How can a nanobody grip a helical surface that mixes greasy side chains with charged ones? Burying the first kind is favorable, but burying the second costs energy unless a polar partner replaces the lost water. The target here is the T6SS transcription factor RovC-like DNA binding domain-containing protein from Mesorhizobium.

Target sequence: MEYRAVTKVTTKPGIKEEVPWSDSLTTYDKQHFTTYMRLLDAAADDASREEIAQGILGIDPVQEPERAQKAVRSHLDRANWMVTTGYKEVTTGYKELFAG

Starting nanobody: QLQLQESGPGLVKPSETLSLTCTVSGGSSNIGGQRLGWIRQPPGKGLEWIGHILGGRFTAYNPSLENRVTISVDTSKNQFSLKLSSVTAADTAVYYCARLLFGDDGGIYFAYRGQGTLVTVSS

Predicted starting complex, target first:
């Protein structure tokens, strides 16, 4: 059994249902960078929306199905933007996060 | 189940470029979305993370190596590569390619790795 992208629920205060959207990196993006990276890894492993909601966003998809669906969609849309359309903006922020 | 296999020359001359390829099989057909990377183990030493690439574009490299390292992906061949320039004897190691995952603690973890290939830097 290999390590899976969706493992233990991570408690991140302030997980929003709708990601604040901008053409540049936001404060919310910087605060939740690890969350976005885990979302991309989980999507690459074909994790279900329910697995992502519970395992990464900390939202119970049985108790809060609408919130879970909206939050997963908005965060995945933002994460995909970060690695595609918004790449040059994220490259600068990415180096700052890995630098420390 | 994902399988990774390193290939490339086992002997490289000092000052030249070390070049390795990793062939990925047995998993998702779209490796361009995966976090793929390289790790090495010098003789008698621990593992050293070299770097990784996510989405075919987002690179992160070990700061001690970053001015000499390039990692790239060729999705049409299900391959990704390592180039390490200006090698010295200190670069002699067993090199592993790997599928990596971001952890909830911000750490980078192995999901799958190859068997490793010894690269010796010598005249």
């Amino acid at each position: 059994m290999e390590y899976r992208a969706v493992t233990k629920v991570t408690t991140k205060p302030g997980i929003k249902e709708e990601v604040p959207w901008s053409d540049s990196l936001t404060t919310y993006d910087k605060q939740h960078f690890t969350t976005y990276m885990r979302l991309l890894d989980a999507a690459a492993d074909d994790a279900s929306r329910e697995e992502i909601a519970q395992g990464i966003l900390g939202i119970d998809p049985v108790q809060e199905p609408e919130r879970a669906q909206k939050a997963v969609r908005s965060h995945l849309d933002r994460a995909n933007w970060m690695v595609t359309t918004g790449y040059k903006e994220v490259t600068t922020g990415y180096k700052e996060l890995f630098a420390g | 189940q994902l399988q990774l296999q390193e290939s490339g020359p086992g002997l490289v001359k000092p000052s030249e470029t070390l070049s390795l390829t990793c062939t990925v099989s047995g998993g998702s057909s779209n490796i361009g979305g995966q976090r793929l990377g390289w790790i090495r183990q010098p003789p008698g030493k621990g593992l050293e993370w070299i770097g990784h690439i996510l989405g075919g574009r987002f690179t992160a490299y070990n700061p001690s190596l970053e001015n000499r390292v390039t990692i790239s992906v060729d999705t049409s061949k299900n391959q990704f590569s390592l180039k390490l320039s200006s090698v010295t004897a200190a670069d002699t190691a067993v090199y592993y390619c790997a599928r990596l995952l971001f952890g909830d603690d911000g750490g980078i973890y192995f999901a799958y790795r190859g068997q490793g290939t010894l690269v010796t830097v010598s005249s």

All structures and binding outcomes below are computed, not measured. Each candidate is built from and compared with the parent, the best design so far. Swaps are always in the binder, and numbering runs sequentially along each chain, with no antibody scheme.

## Candidate 1

What happens with Thr59 to Ile in CDR2 and Tyr109 to Val in CDR3?

Result: Predicted binding is greatly reduced, and the complex cannot be modelled reliably. In the parent, Thr59 only grazes target Tyr94 and Tyr109 has no lasting partner, so the contacts do not explain the loss.

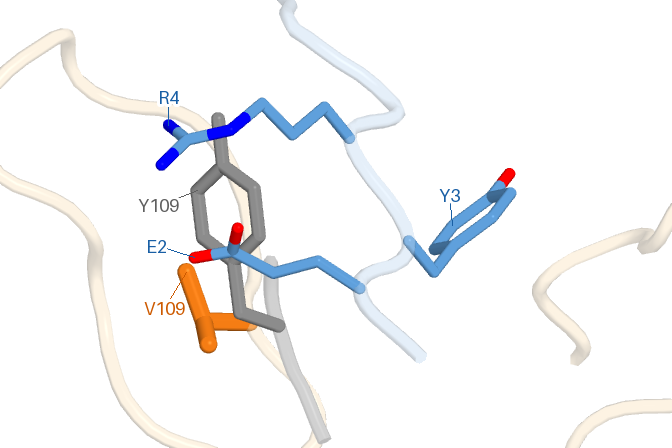
Tyr109 to Val, with the old side chain gray, the new one orange, and target Glu2, Tyr3 and Arg4 blue. Dashes in these pictures mark polar contacts in a single prediction; the description keeps to bonds found in a majority of the models.

## Candidate 2

How do Gly33 to His in CDR1 and Tyr112 to Asn in CDR3 fare?

Result: This candidate is expected to be a weaker binder. Gly33 brushes target Leu40 and Ala44, His33 only Ala44, and position 112 stays unengaged. The binder shifts and its Arg57 loses a hydrogen bond to the backbone of target Thr84, which may contribute.

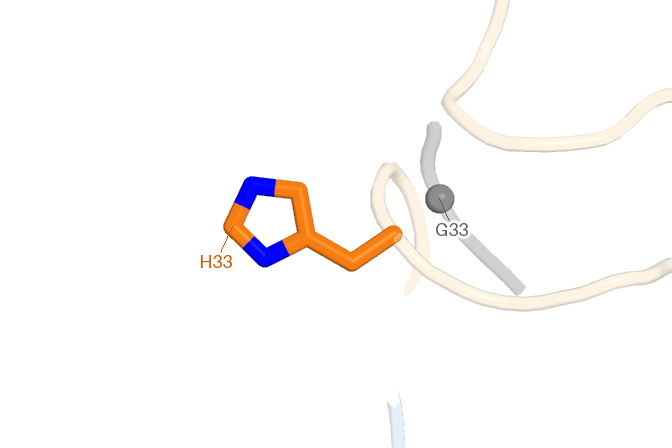
Gly33 to His, with no target residue near enough to draw.

## Candidate 3

What about His52 to Ile in CDR2 with Tyr112 to Arg?

Result: The predicted effect is negative. Ile52 rests on target Phe98, which histidine only skims, and Arg112 gains a salt bridge and backbone hydrogen bond with target Glu2. But the binder moves, parting its Arg57, Phe58 and Ala60 from target Thr84, Val83 and Tyr94, respectively. These losses may outweigh the gains.

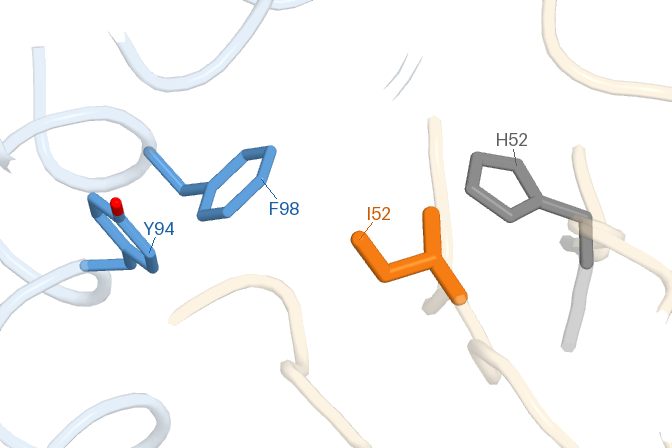
His52 to Ile beside target Tyr94 and Phe98.

## Candidate 4

What follows from Arg35 to Lys in CDR1 and Asp104 to Gly in CDR3?

Result: A much weaker binder is expected, with no trustworthy placement. The parent's Arg35 lies against target Met37 and forms a salt bridge with target Asp41, while Asp104 meets target Arg38. Lysine keeps the charge but lacks arginine's flat, multiply hydrogen-bonding tip, and glycine removes a side chain. Either could be responsible.

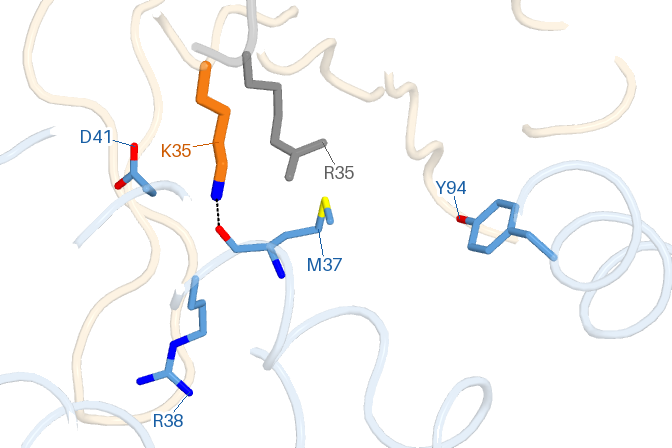
Arg35 to Lys with target Met37, Arg38, Asp41 and Tyr94.

## Candidate 5

What does Phe102 to Trp in CDR3 do?

Result: Predicted binding is sharply reduced, and no dependable complex emerges. Phe102 sits against target Thr34, Met37 and Phe98, its backbone hydrogen-bonded to target Asp41. The larger ring may not fit as this particular parent sits.

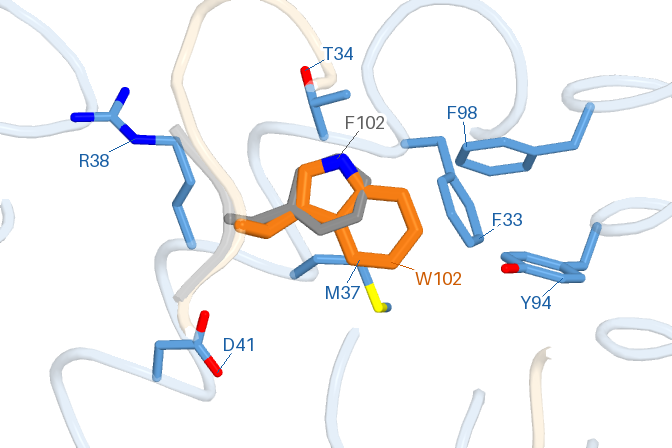
Phe102 to Trp among target residues including Thr34, Met37, Asp41 and Phe98.

## Candidate 6

How do Phe58 to Pro in CDR2 and Ala111 to Ser in CDR3 compare with the parent?

Result: Predicted binding is essentially unchanged. Phe58's packing against target Val83, Tyr87, Val90 and Tyr94 gives way to a backbone hydrogen bond with Tyr87, while position 111 stays peripheral. The shifted binder brings its Leu47 onto target Glu2 and its Leu54 onto target Val83, perhaps compensating.

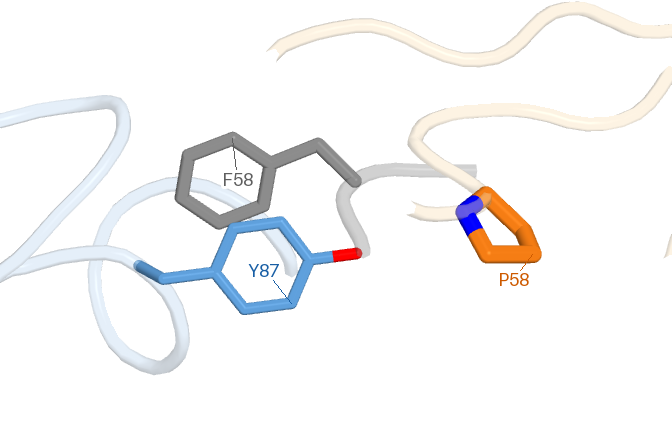
Phe58 to Pro near target Tyr87, with the old binder laid onto the new pose.

## Candidate 7

And Phe58 to Met with Tyr109 to Ile?

Result: The predicted effect is about neutral. Methionine, flexible and nonpolar, covers the same target residues as the ring, suggesting that aromaticity is dispensable here. Position 109 remains unengaged, while binder Leu54 and Pro63 reach target Val83 and Ala99.

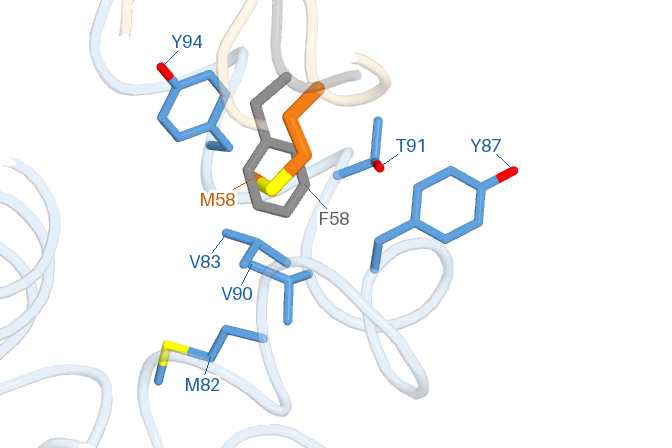
Phe58 to Met with target residues including Val83, Tyr87, Val90 and Tyr94.

## Candidate 8

What comes of Ala60 to Ile in CDR2?

Result: Predicted binding stays about the same. Alanine touches target Tyr94 and Phe98, whereas the bulkier isoleucine keeps only Tyr94. As the binder resettles, its Leu54 gains target Val83 and its Phe102 leaves target Phe98, apparently an even trade.

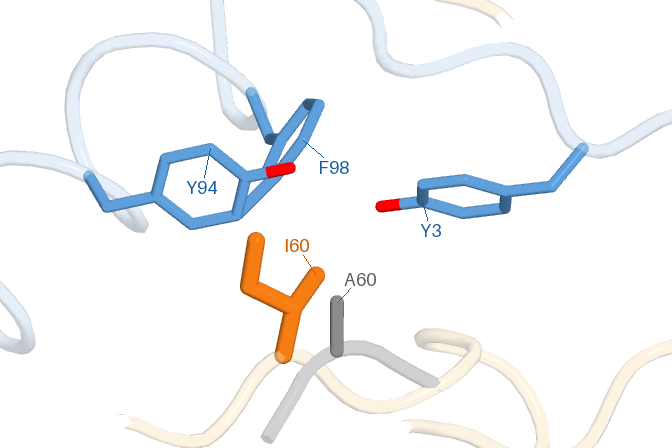
Ala60 to Ile with target Tyr3, Tyr94 and Phe98.

## Candidate 9

What happens with Arg57 to Asp in CDR2 and Leu101 to Gly in CDR3?

Result: The predicted effect is strongly negative, leaving the binder's position uncertain. The parent's Arg57 hydrogen-bonds to target Thr84 and Tyr87, and its Leu101 covers target Tyr3, Ala5 and Asp41. One swap reverses a charge, while the other strips away packing and may loosen the loop. This pair cannot separate the two.

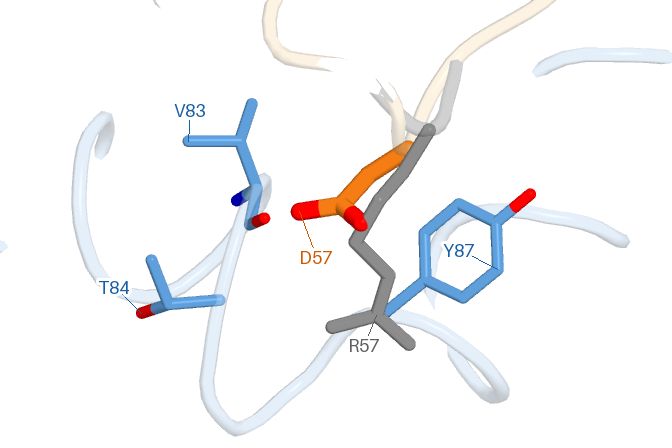
Arg57 to Asp near target Val83, Thr84 and Tyr87, with the variant laid onto the parent's pose.

## Candidate 10

How do Leu101 to Tyr and Gly106 to Thr, both in CDR3, fare?

Result: Predicted binding is roughly unchanged. In a shifted pose, Tyr101 keeps target Asp41 and exchanges target Tyr3 and Ala5 for packing and a hydrogen bond with target Asp45, plausibly a balanced exchange. Thr106 makes only glancing contact.

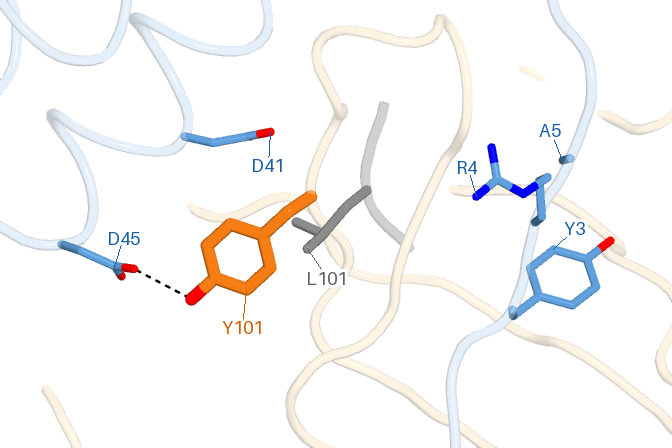
Leu101 to Tyr with target Tyr3, Arg4, Ala5, Asp41 and Asp45.

## Candidate 11

What about Gln34 to Tyr in CDR1 with Ala60 to Ile?

Result: This candidate is expected to be a stronger binder and becomes the parent. Tyr34 settles on target Ala44, which glutamine scarcely reaches, and Ile60 holds target Tyr94. The binder shifts, adding contacts with target Met1 and Val83 but losing the hydrogen bond to target Thr84. Since Ile60 alone is neutral, the gain probably needs Tyr34, whose ring can cover alanine's methyl group, though the swaps may cooperate.

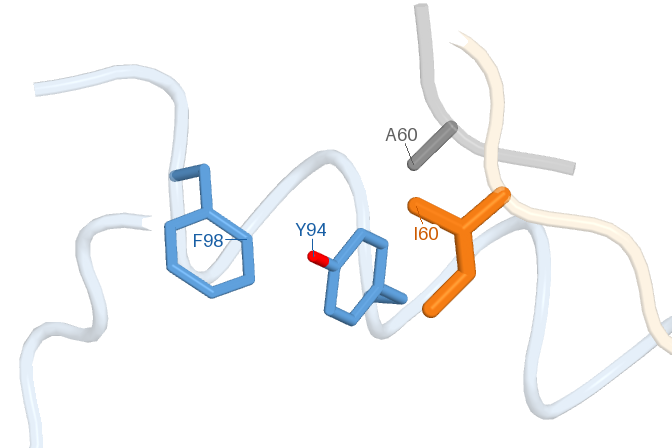
Ala60 to Ile beside target Tyr94 and Phe98.

## Candidate 12

What does Arg57 to Asp do alone?

Result: Predicted binding is about unchanged. Arginine leans on target Tyr87, while aspartate only skims target Tyr87 and Lys88, and some packing elsewhere is lost as the binder moves. This tolerance points toward Gly101 as the trouble in candidate 9, although the parents differ.

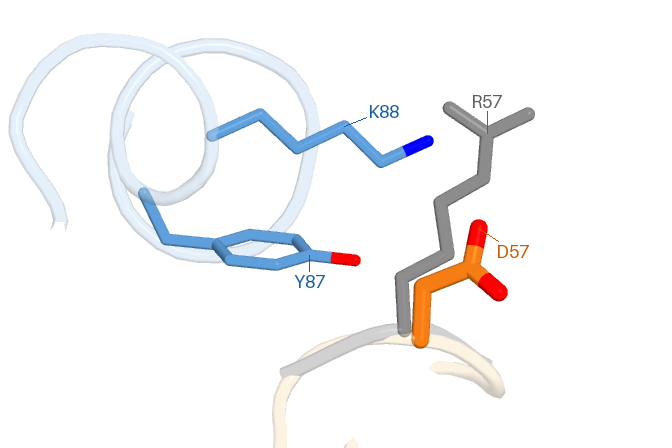
Arg57 to Asp beside target Tyr87 and Lys88.

## Candidate 13

How does Phe102 to Ile compare?

Result: The predicted effect is roughly neutral. Isoleucine gives up target Phe33 and Thr34, keeps Met37 and adds Arg38. Its backbone still hydrogen-bonds to target Asp41, so a smaller nonpolar side chain seems adequate.

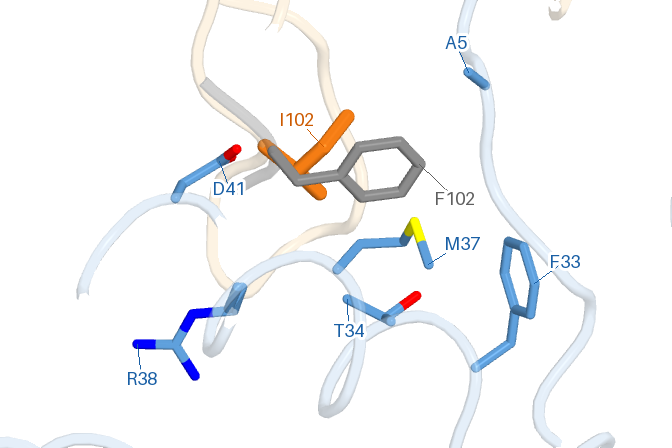
Phe102 to Ile with target Ala5, Phe33, Thr34, Met37, Arg38 and Asp41.

## Candidate 14

What follows from Arg35 to Pro and Leu101 to Arg?

Result: Predicted binding is greatly reduced, with no convincing bound arrangement. Both original residues contact target Asp41, and Arg35 also hydrogen-bonds to the backbone of target Met37. Proline offers neither charge nor a hydrogen-bond donor, and an arginine at 101 apparently cannot substitute, or does harm itself.

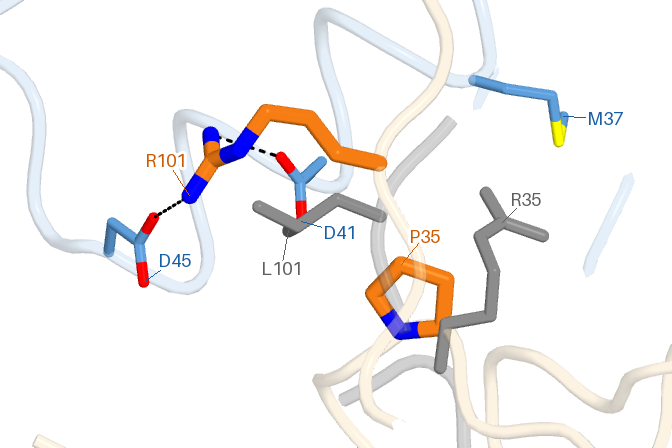
Arg35 to Pro and Leu101 to Arg with target Met37, Asp41 and Asp45.

## Candidate 15

What does Phe102 to Trp do in the current parent?

Result: Predicted binding is improved, and the swap is carried forward. Tryptophan retains phenylalanine's contacts, adds target Arg38 and hydrogen-bonds to target Thr34, plausibly through its ring NH. Binder Phe58 loses target Phe33. The contrast with candidate 5 suggests that Tyr34 and Ile60 seat the binder in a way that accommodates the larger ring.

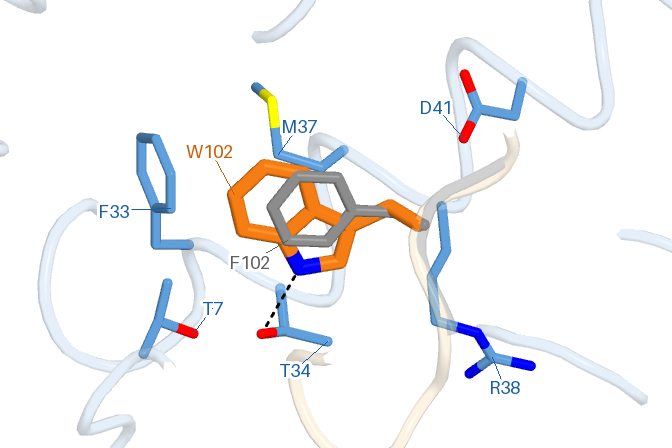
Phe102 to Trp with target Thr7, Phe33, Thr34, Met37, Arg38 and Asp41.

## Candidate 16

What comes of Arg57 to Asn in CDR2 with Phe110 to Ile in CDR3?

Result: The predicted effect is positive, and both swaps join the parent. Asn57 rests on target Tyr87 as arginine does, and neither residue at 110 steadily meets the target. The binder's framework Glu66 gains a salt bridge with target Lys95, which may help, but neither swap can be credited alone.

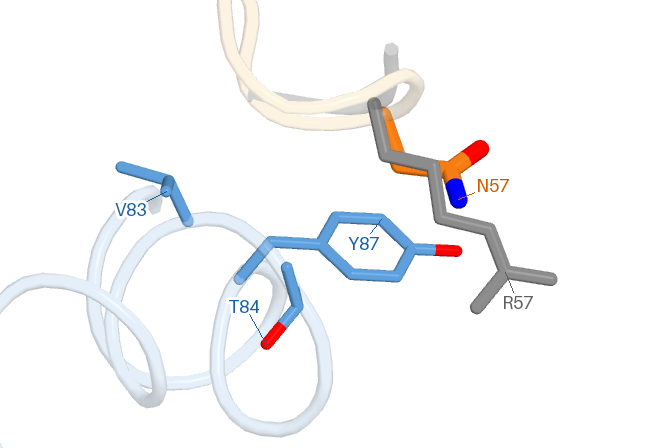
Arg57 to Asn near target Val83, Thr84 and Tyr87.

## Candidate 17

How do Gly55 to Ala in CDR2 and Leu101 to Tyr fare?

Result: Predicted binding is effectively unchanged. Alanine's methyl group firms up a faint contact with target Val83, and tyrosine lies against target Asp41 just as leucine does. The added bulk seems to bring little.

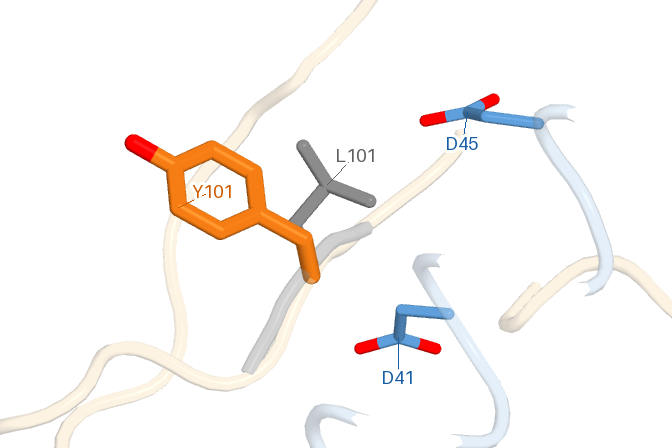
Leu101 to Tyr beside target Asp41 and Asp45.

## Candidate 18

What happens with Arg35 to Lys in CDR1 and Arg99 to Gly in CDR3?

Result: This candidate is expected to be a far weaker binder and cannot be placed reliably. The parent's Arg35 and Arg99 form salt bridges with target Asp41 and Asp45, respectively, and both hydrogen-bond to the target's backbone. Disturbing both probably leaves the acidic patch poorly paired, though each swap's share is unknown.

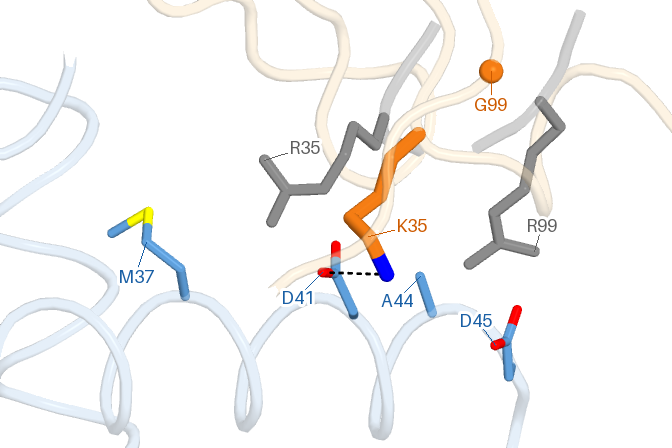
Arg35 to Lys and Arg99 to Gly with target Met37, Asp41, Ala44 and Asp45.

## Which design ranks highest?

Candidate 16 does, carrying Gln34 to Tyr, Arg57 to Asn, Ala60 to Ile, Phe102 to Trp and Phe110 to Ile. Its interface is modelled with confidence, and it is expected to be a much stronger binder than the start.

Final sequence: QLQLQESGPGLVKPSETLSLTCTVSGGSSNIGGYRLGWIRQPPGKGLEWIGHILGGNFTIYNPSLENRVTISVDTSKNQFSLKLSSVTAADTAVYYCARLLWGDDGGIYIAYRGQGTLVTVSS

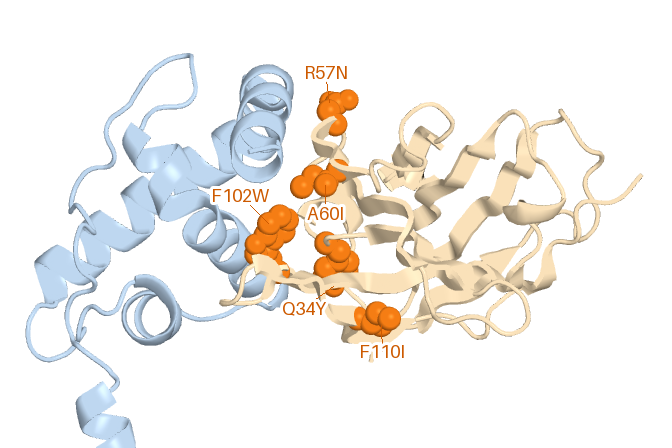
The final complex, with the target pale blue, the binder pale orange and side chains that differ from the start as orange spheres.

## What does this target want from a binder?

The predictions favor arginines at binder positions 35 and 99, paired with target Asp41 and Asp45, and a substantial side chain such as leucine or tyrosine at 101. Position 102 suits a hydrophobic residue against target Met37. Tryptophan does best there once binder Tyr34 covers target Ala44 and binder Ile60 meets target Tyr94.

In CDR2, binder Leu54 and Phe58 cover the nonpolar patch around target Val83, although position 58 tolerates alternatives. Position 57 needs no positive charge in the later parents, and asparagine there is favored together with Ile110.

The predictions argue against replacing the binder's Arg35 or Arg99, or cutting its Leu101 or Asp104 to glycine, though that evidence comes from paired swaps. Even residues with little contact call for care, as Thr59 to Ile with Tyr109 to Val shows.